Side-chain substitutions in a minibinder directed at a SnoaL-like protein

The target is a SnoaL-like domain-containing protein from Burkholderiaceae.

Target sequence: MMTQEEISSAERACCRLVDEYCYAVDDCDADRFVEVFTADAVWDREGHAPLTGHEQLRAFFTGRRTDITTLHLCSNVLVNVLDADSATGRSYVTVFRSEGLAHREGLPPAIPDLVAQYTDDYRRTAHGWRIARRKVSVRFRGKG

Starting minibinder sequence: DEEEDEEAAELIEEFRELLRSGDLSDEEKYRLVSEVAARLLVRAFRRSREEGLSEEEMKEIMQRIRDQLEELARDAGLEWFEPFEVI

This is the structural model for those sequences.
Amino acid sequence: MMTQEEISSAERACCRLVDEYCYAVDDCDADRFVEVFTADAVWDREGHAPLTGHEQLRAFFTGRRTDITTLHLCSNVLVNVLDADSATGRSYVTVFRSEGLAHREGLPPAIPDLVAQYTDDYRRTAHGWRIARRKVSVRFRGKG
Amino acid sequence: DEEEDEEAAELIEEFRELLRSGDLSDEEKYRLVSEVAARLLVRAFRRSREEGLSEEEMKEIMQRIRDQLEELARDAGLEWFEPFEVI
């Protein structure tokens, strides 16, 4: 049985993972990106083949264009701690993206590229809490 | 390596022929290119498991896939398409 303090600590750790993911992506930091996940984690973009494990996640991430600027804003984060080693979560993400024009005079327009929902499973590992599964479901797409 | 390149090229050409058939909306074209991307990724990950590819080898394969998909999207008349979208 978990104490209230243990539950709150687990919730805070899982909420931190949501932010760490977003920063790792926007900073183009492949090492930090894979570190937010368990070694056997599943990243599941709805309608696409899921990625499993750090090897696939790193390969996918490093295959990205290097001339893309993104900003992921996560919100509405709710975490439900199930036991000492597992939790679930859900959140929304608003993503801004600029391509090829990020270095022109002036800032790109503040128009979201998409809004999606994250549905997460978290697991406590020997190294702390990590994302064990993230499902991404796009709800709005700005440009077609 | 040459066998993998040939299989990838055959898959891409199959879909290029579909895209050229002419009556697809831009949305339908994006969906088809996304399906090609998914199939190429599955093949690449299967190869990695079977051959024990290094991180550097997988990086090169992923970059090649990206280049192929961008070319496919361009040939279809789409504005560029992000094949490795991390949302």
């Amino acid at each position: 049985m978990m104490t209230q303090e243990e539950i709150s600590s687990a919730e805070r750790a899982c909420c931190r993972l949501v932010d760490e993911y977003c920063y790792a992506v926007d900073d183009c930091d492949a090492d930090r990106f894979v570190e937010v996940f368990t070694a056997d984690a599943v990243w599941d973009r709805e309608g696409h083949a899921p990625l499993t494990g750090h090897e696939q996640l790193r390969a996918f991430f490093t295959g990205r264009r290097t001339d893309i600027t993104t900003l992921h804003l996560c919100s509405n984060v709710l975490v439900n701690v199930l036991d000492a080693d597992s939790a679930t979560g859900r959140s929304y993400v608003t993503v801004f993206r600029s391509e090829g024009l990020a270095h022109r005079e002036g800032l790109p327009p503040a128009i979201p590229d998409l809004v999606a929902q994250y549905t997460d499973d978290y697991r406590r590992t020997a190294h702390g809490w990590r994302i064990a599964r993230r499902k991404v479901s796009v709800r709005f797409r700005g440009k077609g | 390596d040459e066998e993998e390149d040939e299989e990838a090229a055959e898959l891409i050409e199959e879909f290029r022929e579909l895209l050229r058939s002419g009556d697809l909306s831009d949305e339908e074209k994006y969906r088809l290119v996304s399906e090609v991307a998914a199939r190429l990724l599955v093949r690449a990950f299967r190869r990695s498991r079977e051959e024990g590819l290094s991180e550097e080898e997988m990086k090169e394969i992923m970059q090649r896939i990206r280049d192929q998909l961008e070319e496919l999207a361009r040939d279809a008349g789409l504005e560029w398409f992000e094949p490795f979208e991390v949302i």

All structures and binding effects described here are predicted by computation, and none has been measured in the laboratory.

The first design makes the substitution F45→Y in helix 2 of the binder and is predicted to leave binding about the same. The phenylalanine rests against target L51 and Q56, whereas the more polar tyrosine lies against target R58 and A59. One packing arrangement appears to replace another at little cost. The parent sequence, meaning the best design so far and the basis for each comparison, remains the starting one.

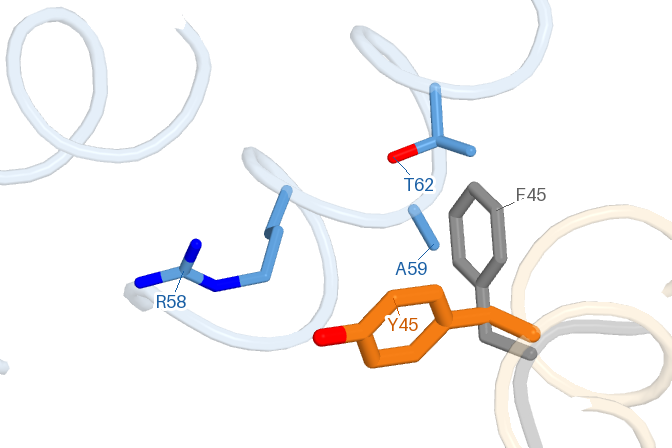
F45→Y beside target R58, A59 and T62, with the old binder overlaid on the new pose; in the close-ups, the old side chain is gray, the new one orange and the target's residues blue. Only one of the repeated predictions is pictured each time, with dashes for its possible hydrogen bonds; a bond that most other predictions lack is treated as absent in the text.

I87→R, at the binder's C-terminus, is expected to hurt binding. The isoleucine packs against target L114 and V136 while its backbone hydrogen-bonds to target Y21 and Y118. With arginine, no reliable pose emerges. A long, charged side chain is probably ill suited to these hydrophobic neighbors, and I87 is retained.

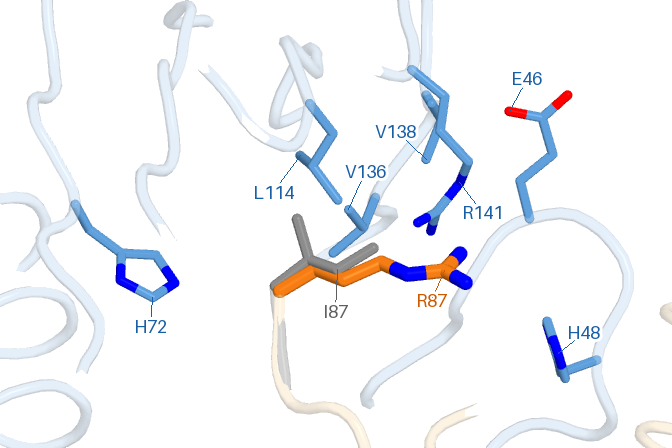
I87→R with target H72, L114, V136, V138 and R141.

For S34→D in helix 2, no appreciable change in binding is predicted. The serine only grazes target H48, while the aspartate packs against it and forms a hydrogen bond. The new bond may merely repay the cost of removing water from a carboxylate. The parent sequence keeps its serine.

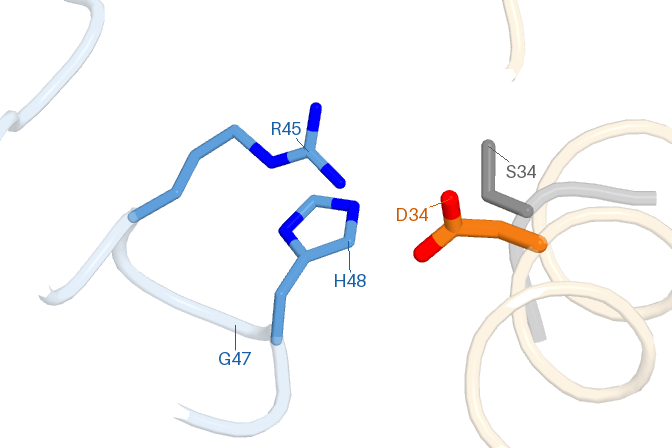
S34→D near target R45, G47 and H48.

R66→D in helix 3 is predicted to diminish binding. The arginine lies along target R64 and R65 and hydrogen-bonds to the backbone of R64, despite the like charge nearby. Aspartate might seem a natural partner for these residues, yet the design has no dependable pose and is set aside. Reach and hydrogen-bond donation may matter more here than net charge.

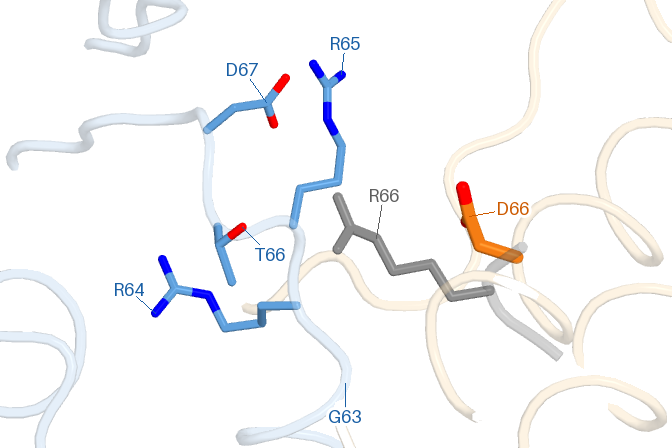
R66→D alongside target G63 through D67.

Binding is expected to be largely unaffected by Y30→K in helix 2. Neither tyrosine nor lysine touches the target consistently, so the added charge has no evident partner. The bond from binder R66 to the backbone of target R64 disappears without apparent penalty, suggesting that this bond alone does not account for the value of R66. The parent sequence is unchanged.

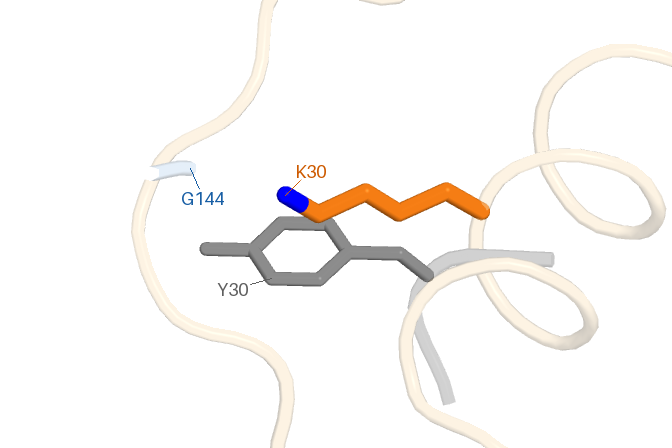
Y30→K with target G144.

The combination L41→M/W80→M/I87→V is also predicted to have little net effect. In helix 2, M41 preserves the leucine's contact with target F60 and adds target A59. In the C-terminal loop, M80 gives up the tryptophan's hydrogen bond to target E99 and rests on target G144, while V87 reproduces the isoleucine's packing and backbone bonds. Hydrophobic replacements seem tolerated as a set, although gains and losses could cancel. None is carried forward.

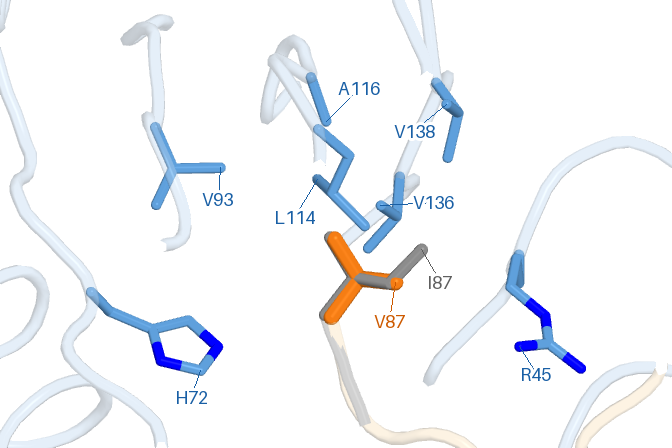
I87→V among target R45, H72, L114, V136 and V138.

With Y30→D, predicted binding again stays about level. Like the tyrosine and lysine before it, the aspartate makes no lasting contact with the target. This binder position thus appears indifferent to charge in the present pose, and Y30 remains.

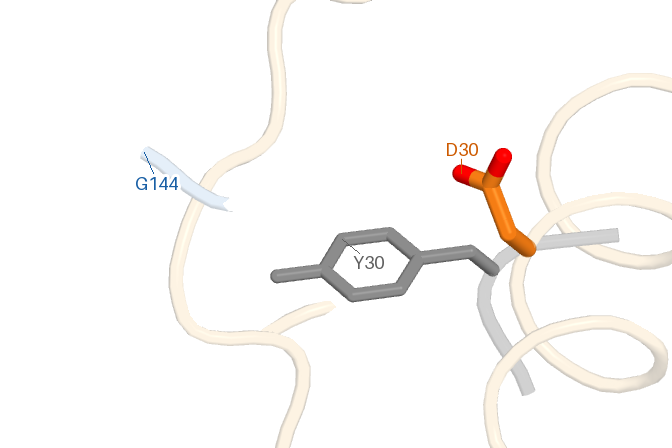
Y30→D with target G144.

The substitution R66→Y is expected to hurt binding. Tyrosine still packs against target R65 but loses both the packing and the backbone hydrogen bond at target R64, and binder F84 also parts from R64. Since aspartate and tyrosine each remove the charge repulsion and each fare worse, the long, flexible arginine probably fits this target loop in a way neither can. It stays in the parent sequence.

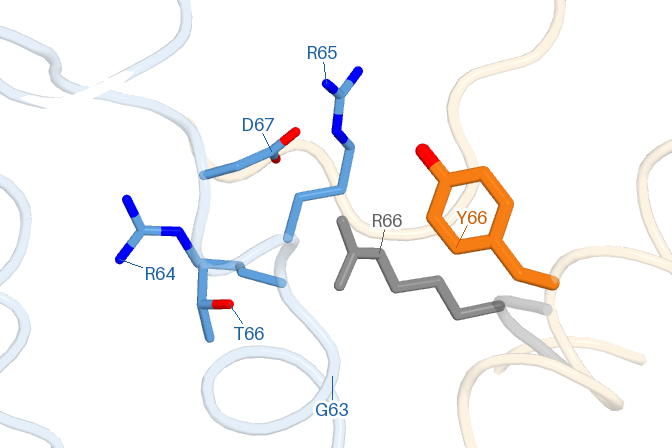
R66→Y alongside target G63 through D67.

E55→L in the binder's helix 3 is predicted to diminish binding and is not adopted. The glutamate forms a salt bridge with target R58, whereas leucine merely brushes target T62. The likely cost is the loss of a charge pair with almost no hydrophobic packing in return.

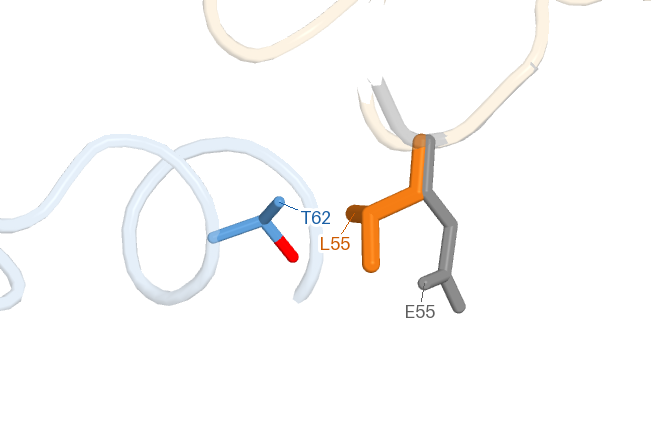
Binder E55→L near target T62, with the old binder overlaid on the new pose.

L41→K is expected to hurt as well. The lysine still lies against target F60, as the leucine does, but brings a charged amine to a nonpolar contact, which plausibly explains the penalty. In the C-terminal loop, binder E85 also trades its backbone hydrogen bond with target R45 for a salt bridge. The parent sequence retains L41.

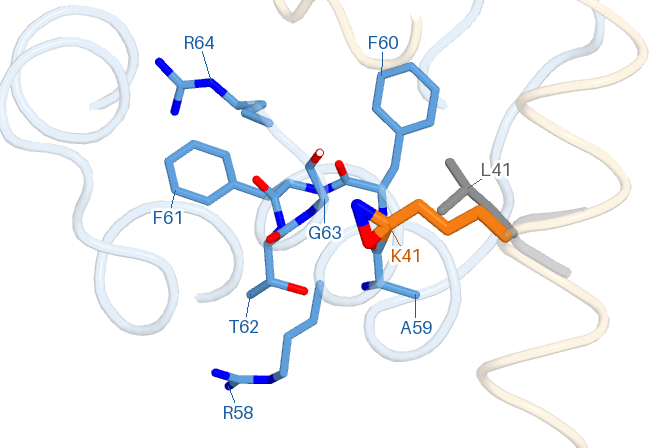
L41→K against target R58 through R64, with the old binder overlaid on the new pose.

M62→F in helix 3 makes no real difference to predicted binding. The methionine contacts target A59, and the phenylalanine lies a little farther along the same target helix, on T62 and G63. This surface seems to accept either hydrophobic side chain without preference, so M62 is kept.

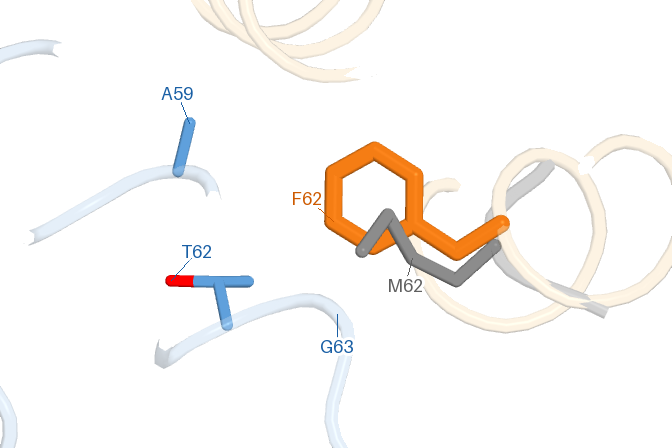
M62→F with target A59, T62 and G63, with the old binder overlaid on the new pose.

I87→P is predicted to boost binding greatly. Proline preserves the backbone hydrogen bonds to target Y21 and Y118 and the packing against target L114 and V136, and it additionally reaches target W43, R45 and V138. Binder V86 now touches W43 too, and binder Y30 gains a hydrogen bond to target H48. The compact ring probably fills this pocket more snugly than isoleucine or valine while restricting the motion of the chain end. This design becomes the parent sequence.

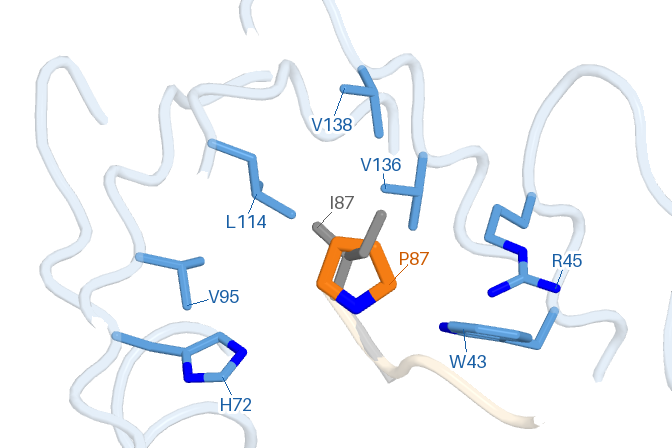
I87→P among target W43, R45, L114, V136 and V138.

On this background, M62→K is expected to hurt binding severely. The lysine leaves the methionine's contact with target A59 and hydrogen-bonds to the side chain and backbone of target T62, while binder F45 loses its hold on target L51 and Q56. Given that phenylalanine was tolerated earlier, the position seems to need nonpolar packing for which hydrogen bonds are a poor replacement. The substitution is discarded.

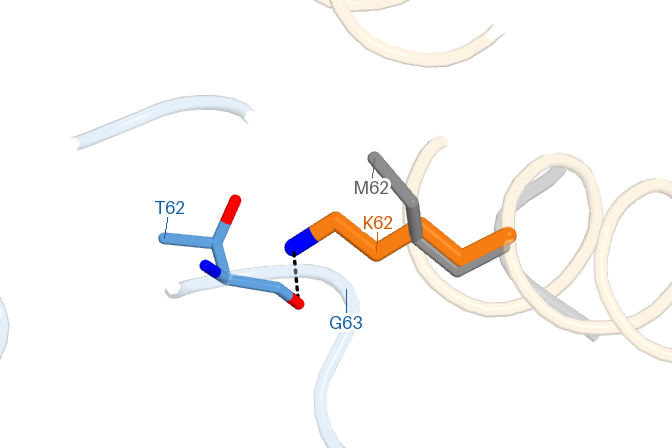
M62→K beside target T62 and G63, with the old binder overlaid on the new pose.

A large drop in binding is predicted for F45→K, which is likewise dropped. The lysine abandons target L51 and Q56 to form a salt bridge with target E55, and the binder's own E55 loses its bridge to target R58. The design in effect swaps one charge pair for another while giving up aromatic packing, a probable source of the loss.

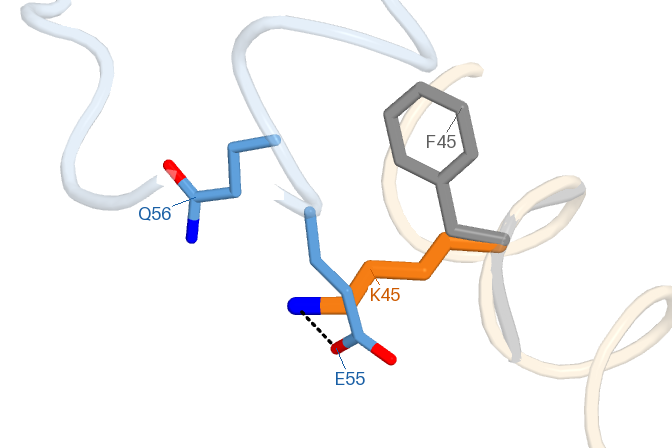
F45→K near target E55 and Q56, with the old binder overlaid on the new pose.

F45→Y, now made in the parent sequence containing P87, is predicted to diminish binding sharply. The tyrosine again leaves target L51 and Q56, settling against target E55, R58 and A59. This time the salt bridge from binder E55 to target R58 is lost, as is the contact of binder F84 with target R64. The same substitution was neutral in the starting design, so the better-seated C-terminus may leave less freedom to rearrange around the helices. F45 is retained.

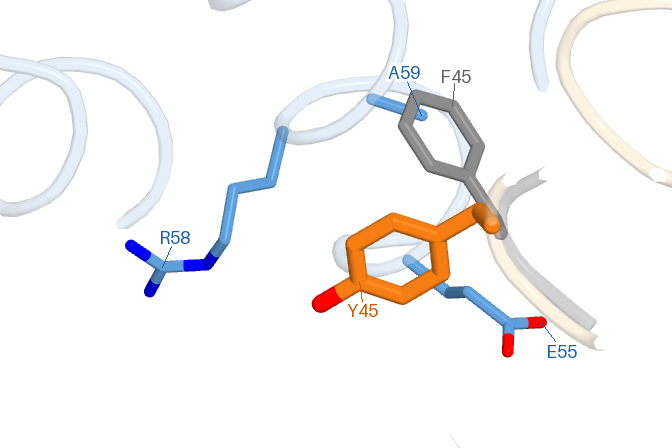
F45→Y beside target E55, R58 and A59, with the old binder overlaid on the new pose.

Together, L41→Y/E55→R/V86→A are expected to hurt binding greatly. The pose shifts, and Y41 spreads from target F60 onto A59 and G63. Binder R55, now bearing the same charge as the former partner, target R58, makes no stable contact. In the C-terminal loop, the valine packs among target V25, F33, W43, F60 and R64 and bonds through its backbone to target H72, whereas alanine makes only glancing contacts. An emptied pocket and a broken salt bridge are both plausible causes, but their effects cannot be separated, and the whole set is rejected.

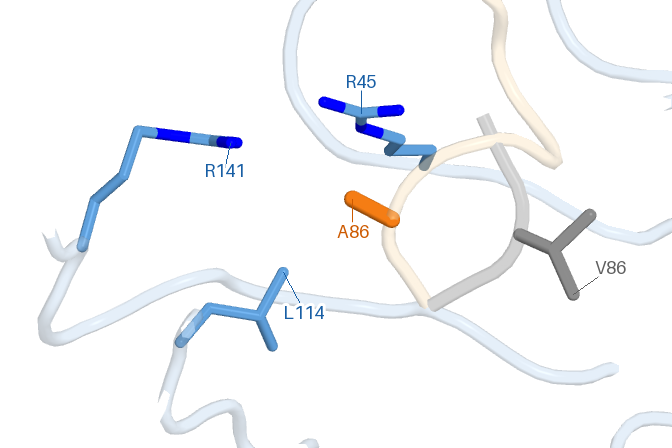
V86→A with target R45, L114 and R141, with the old binder overlaid on the new pose.

E85→D in the C-terminal loop is predicted to diminish binding substantially. Aspartate keeps the backbone hydrogen bond to target R45 and remains near the like-charged target D113, but the glutamate's salt bridge to target R141 is gone. Shorter by one methylene group, the side chain apparently keeps the repulsion while falling short of its partner. The parent sequence keeps E85.

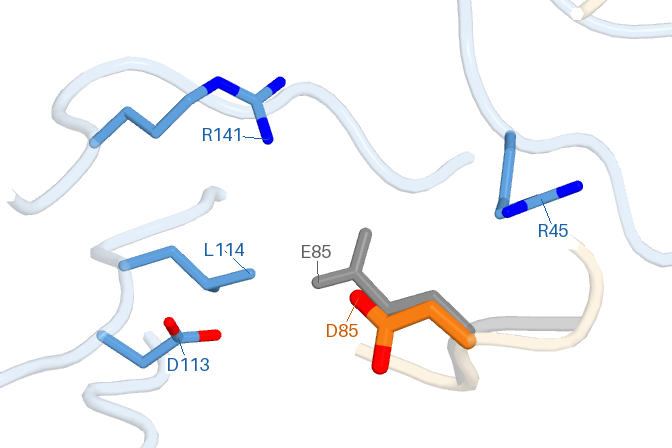
E85→D among target R45, D113, L114 and R141.

E82→H, in the same loop, is expected to help binding. The glutamate forms a salt bridge with target R97, while the histidine both hydrogen-bonds to that arginine and packs against it. Elsewhere, binder K59 gains contact with target T62, and binder W80 with target R141. A flat imidazole ring may suit the arginine better than a carboxylate does, and it removes a negative charge from the vicinity of target E99 and D113. The design is adopted as the parent sequence.

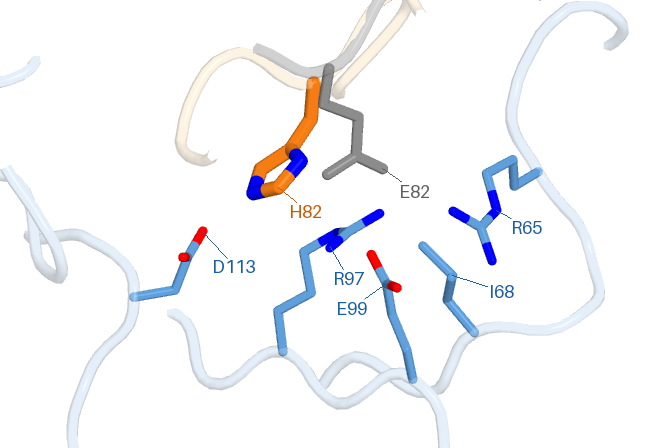
E82→H with target R65, I68, R97, E99 and D113.

G22→P/Y30→V/R43→A is predicted to boost binding and is carried forward. Neither binder position 22, in a loop, nor position 43, in helix 2, contacts the target steadily before or after, and V30 gives up the tyrosine's packing and hydrogen bond at target H48. Binder S34 now bonds to H48 instead, binder E70 packs against target R65, and the backbone of binder P83 bonds to target R45. The substituted residues' own contacts do not explain the gain. A stiffer loop or a steadier helix could contribute, but no single substitution can be credited.

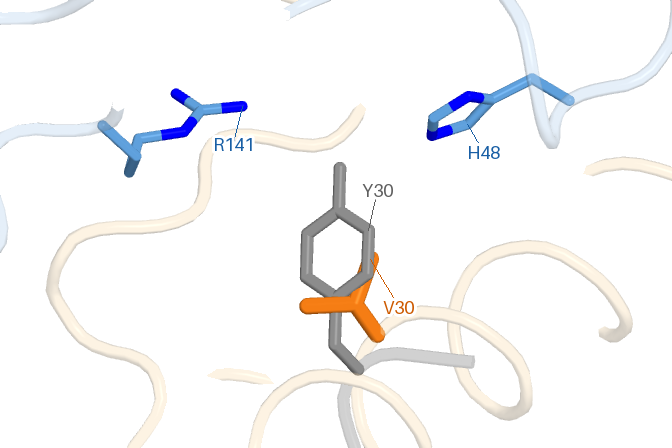
Y30→V with target H48 and R141.

This design, G22→P/Y30→V/R43→A/E82→H/I87→P relative to the start, is the best overall. It has a confidently modelled interface and is predicted to bind far better than the starting minibinder.

Final sequence: DEEEDEEAAELIEEFRELLRSPDLSDEEKVRLVSEVAARLLVAAFRRSREEGLSEEEMKEIMQRIRDQLEELARDAGLEWFHPFEVP

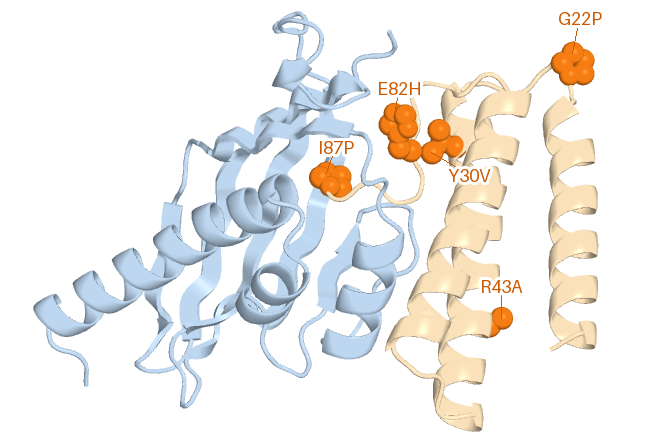
The final complex, with the target in pale blue, the binder in pale orange and the side chains that differ from the start as orange spheres.

For this target, the predictions favor a binder whose C-terminal residues fit closely into a largely hydrophobic pocket. Binder position 87 is best served by proline, packed against target W43, R45, L114 and V136 with its backbone bonded to target Y21 and Y118. Valine at 86 fills the space by target V25, F33 and F60, although its importance is not tested in isolation. Position 85 calls for the full length of glutamate to reach target R141, and position 82 prefers histidine to glutamate against target R97.

Along the binder's helices, the predictions favor nonpolar side chains facing the target helix and the neighboring L51: leucine at 41, phenylalanine at 45, and methionine or perhaps phenylalanine at 62. These are flanked by glutamate at 55, paired with target R58, and arginine at 66, lying along the target loop at R65. Position 30 is comparatively permissive. The choices to avoid are a positive charge at 41, 45, 62 or 87, aspartate at 66 or 85, leucine at 55, tyrosine at 66, and tyrosine at 45 once P87 is present. A new hydrogen bond or salt bridge is not expected to help when it comes at the expense of hydrophobic packing.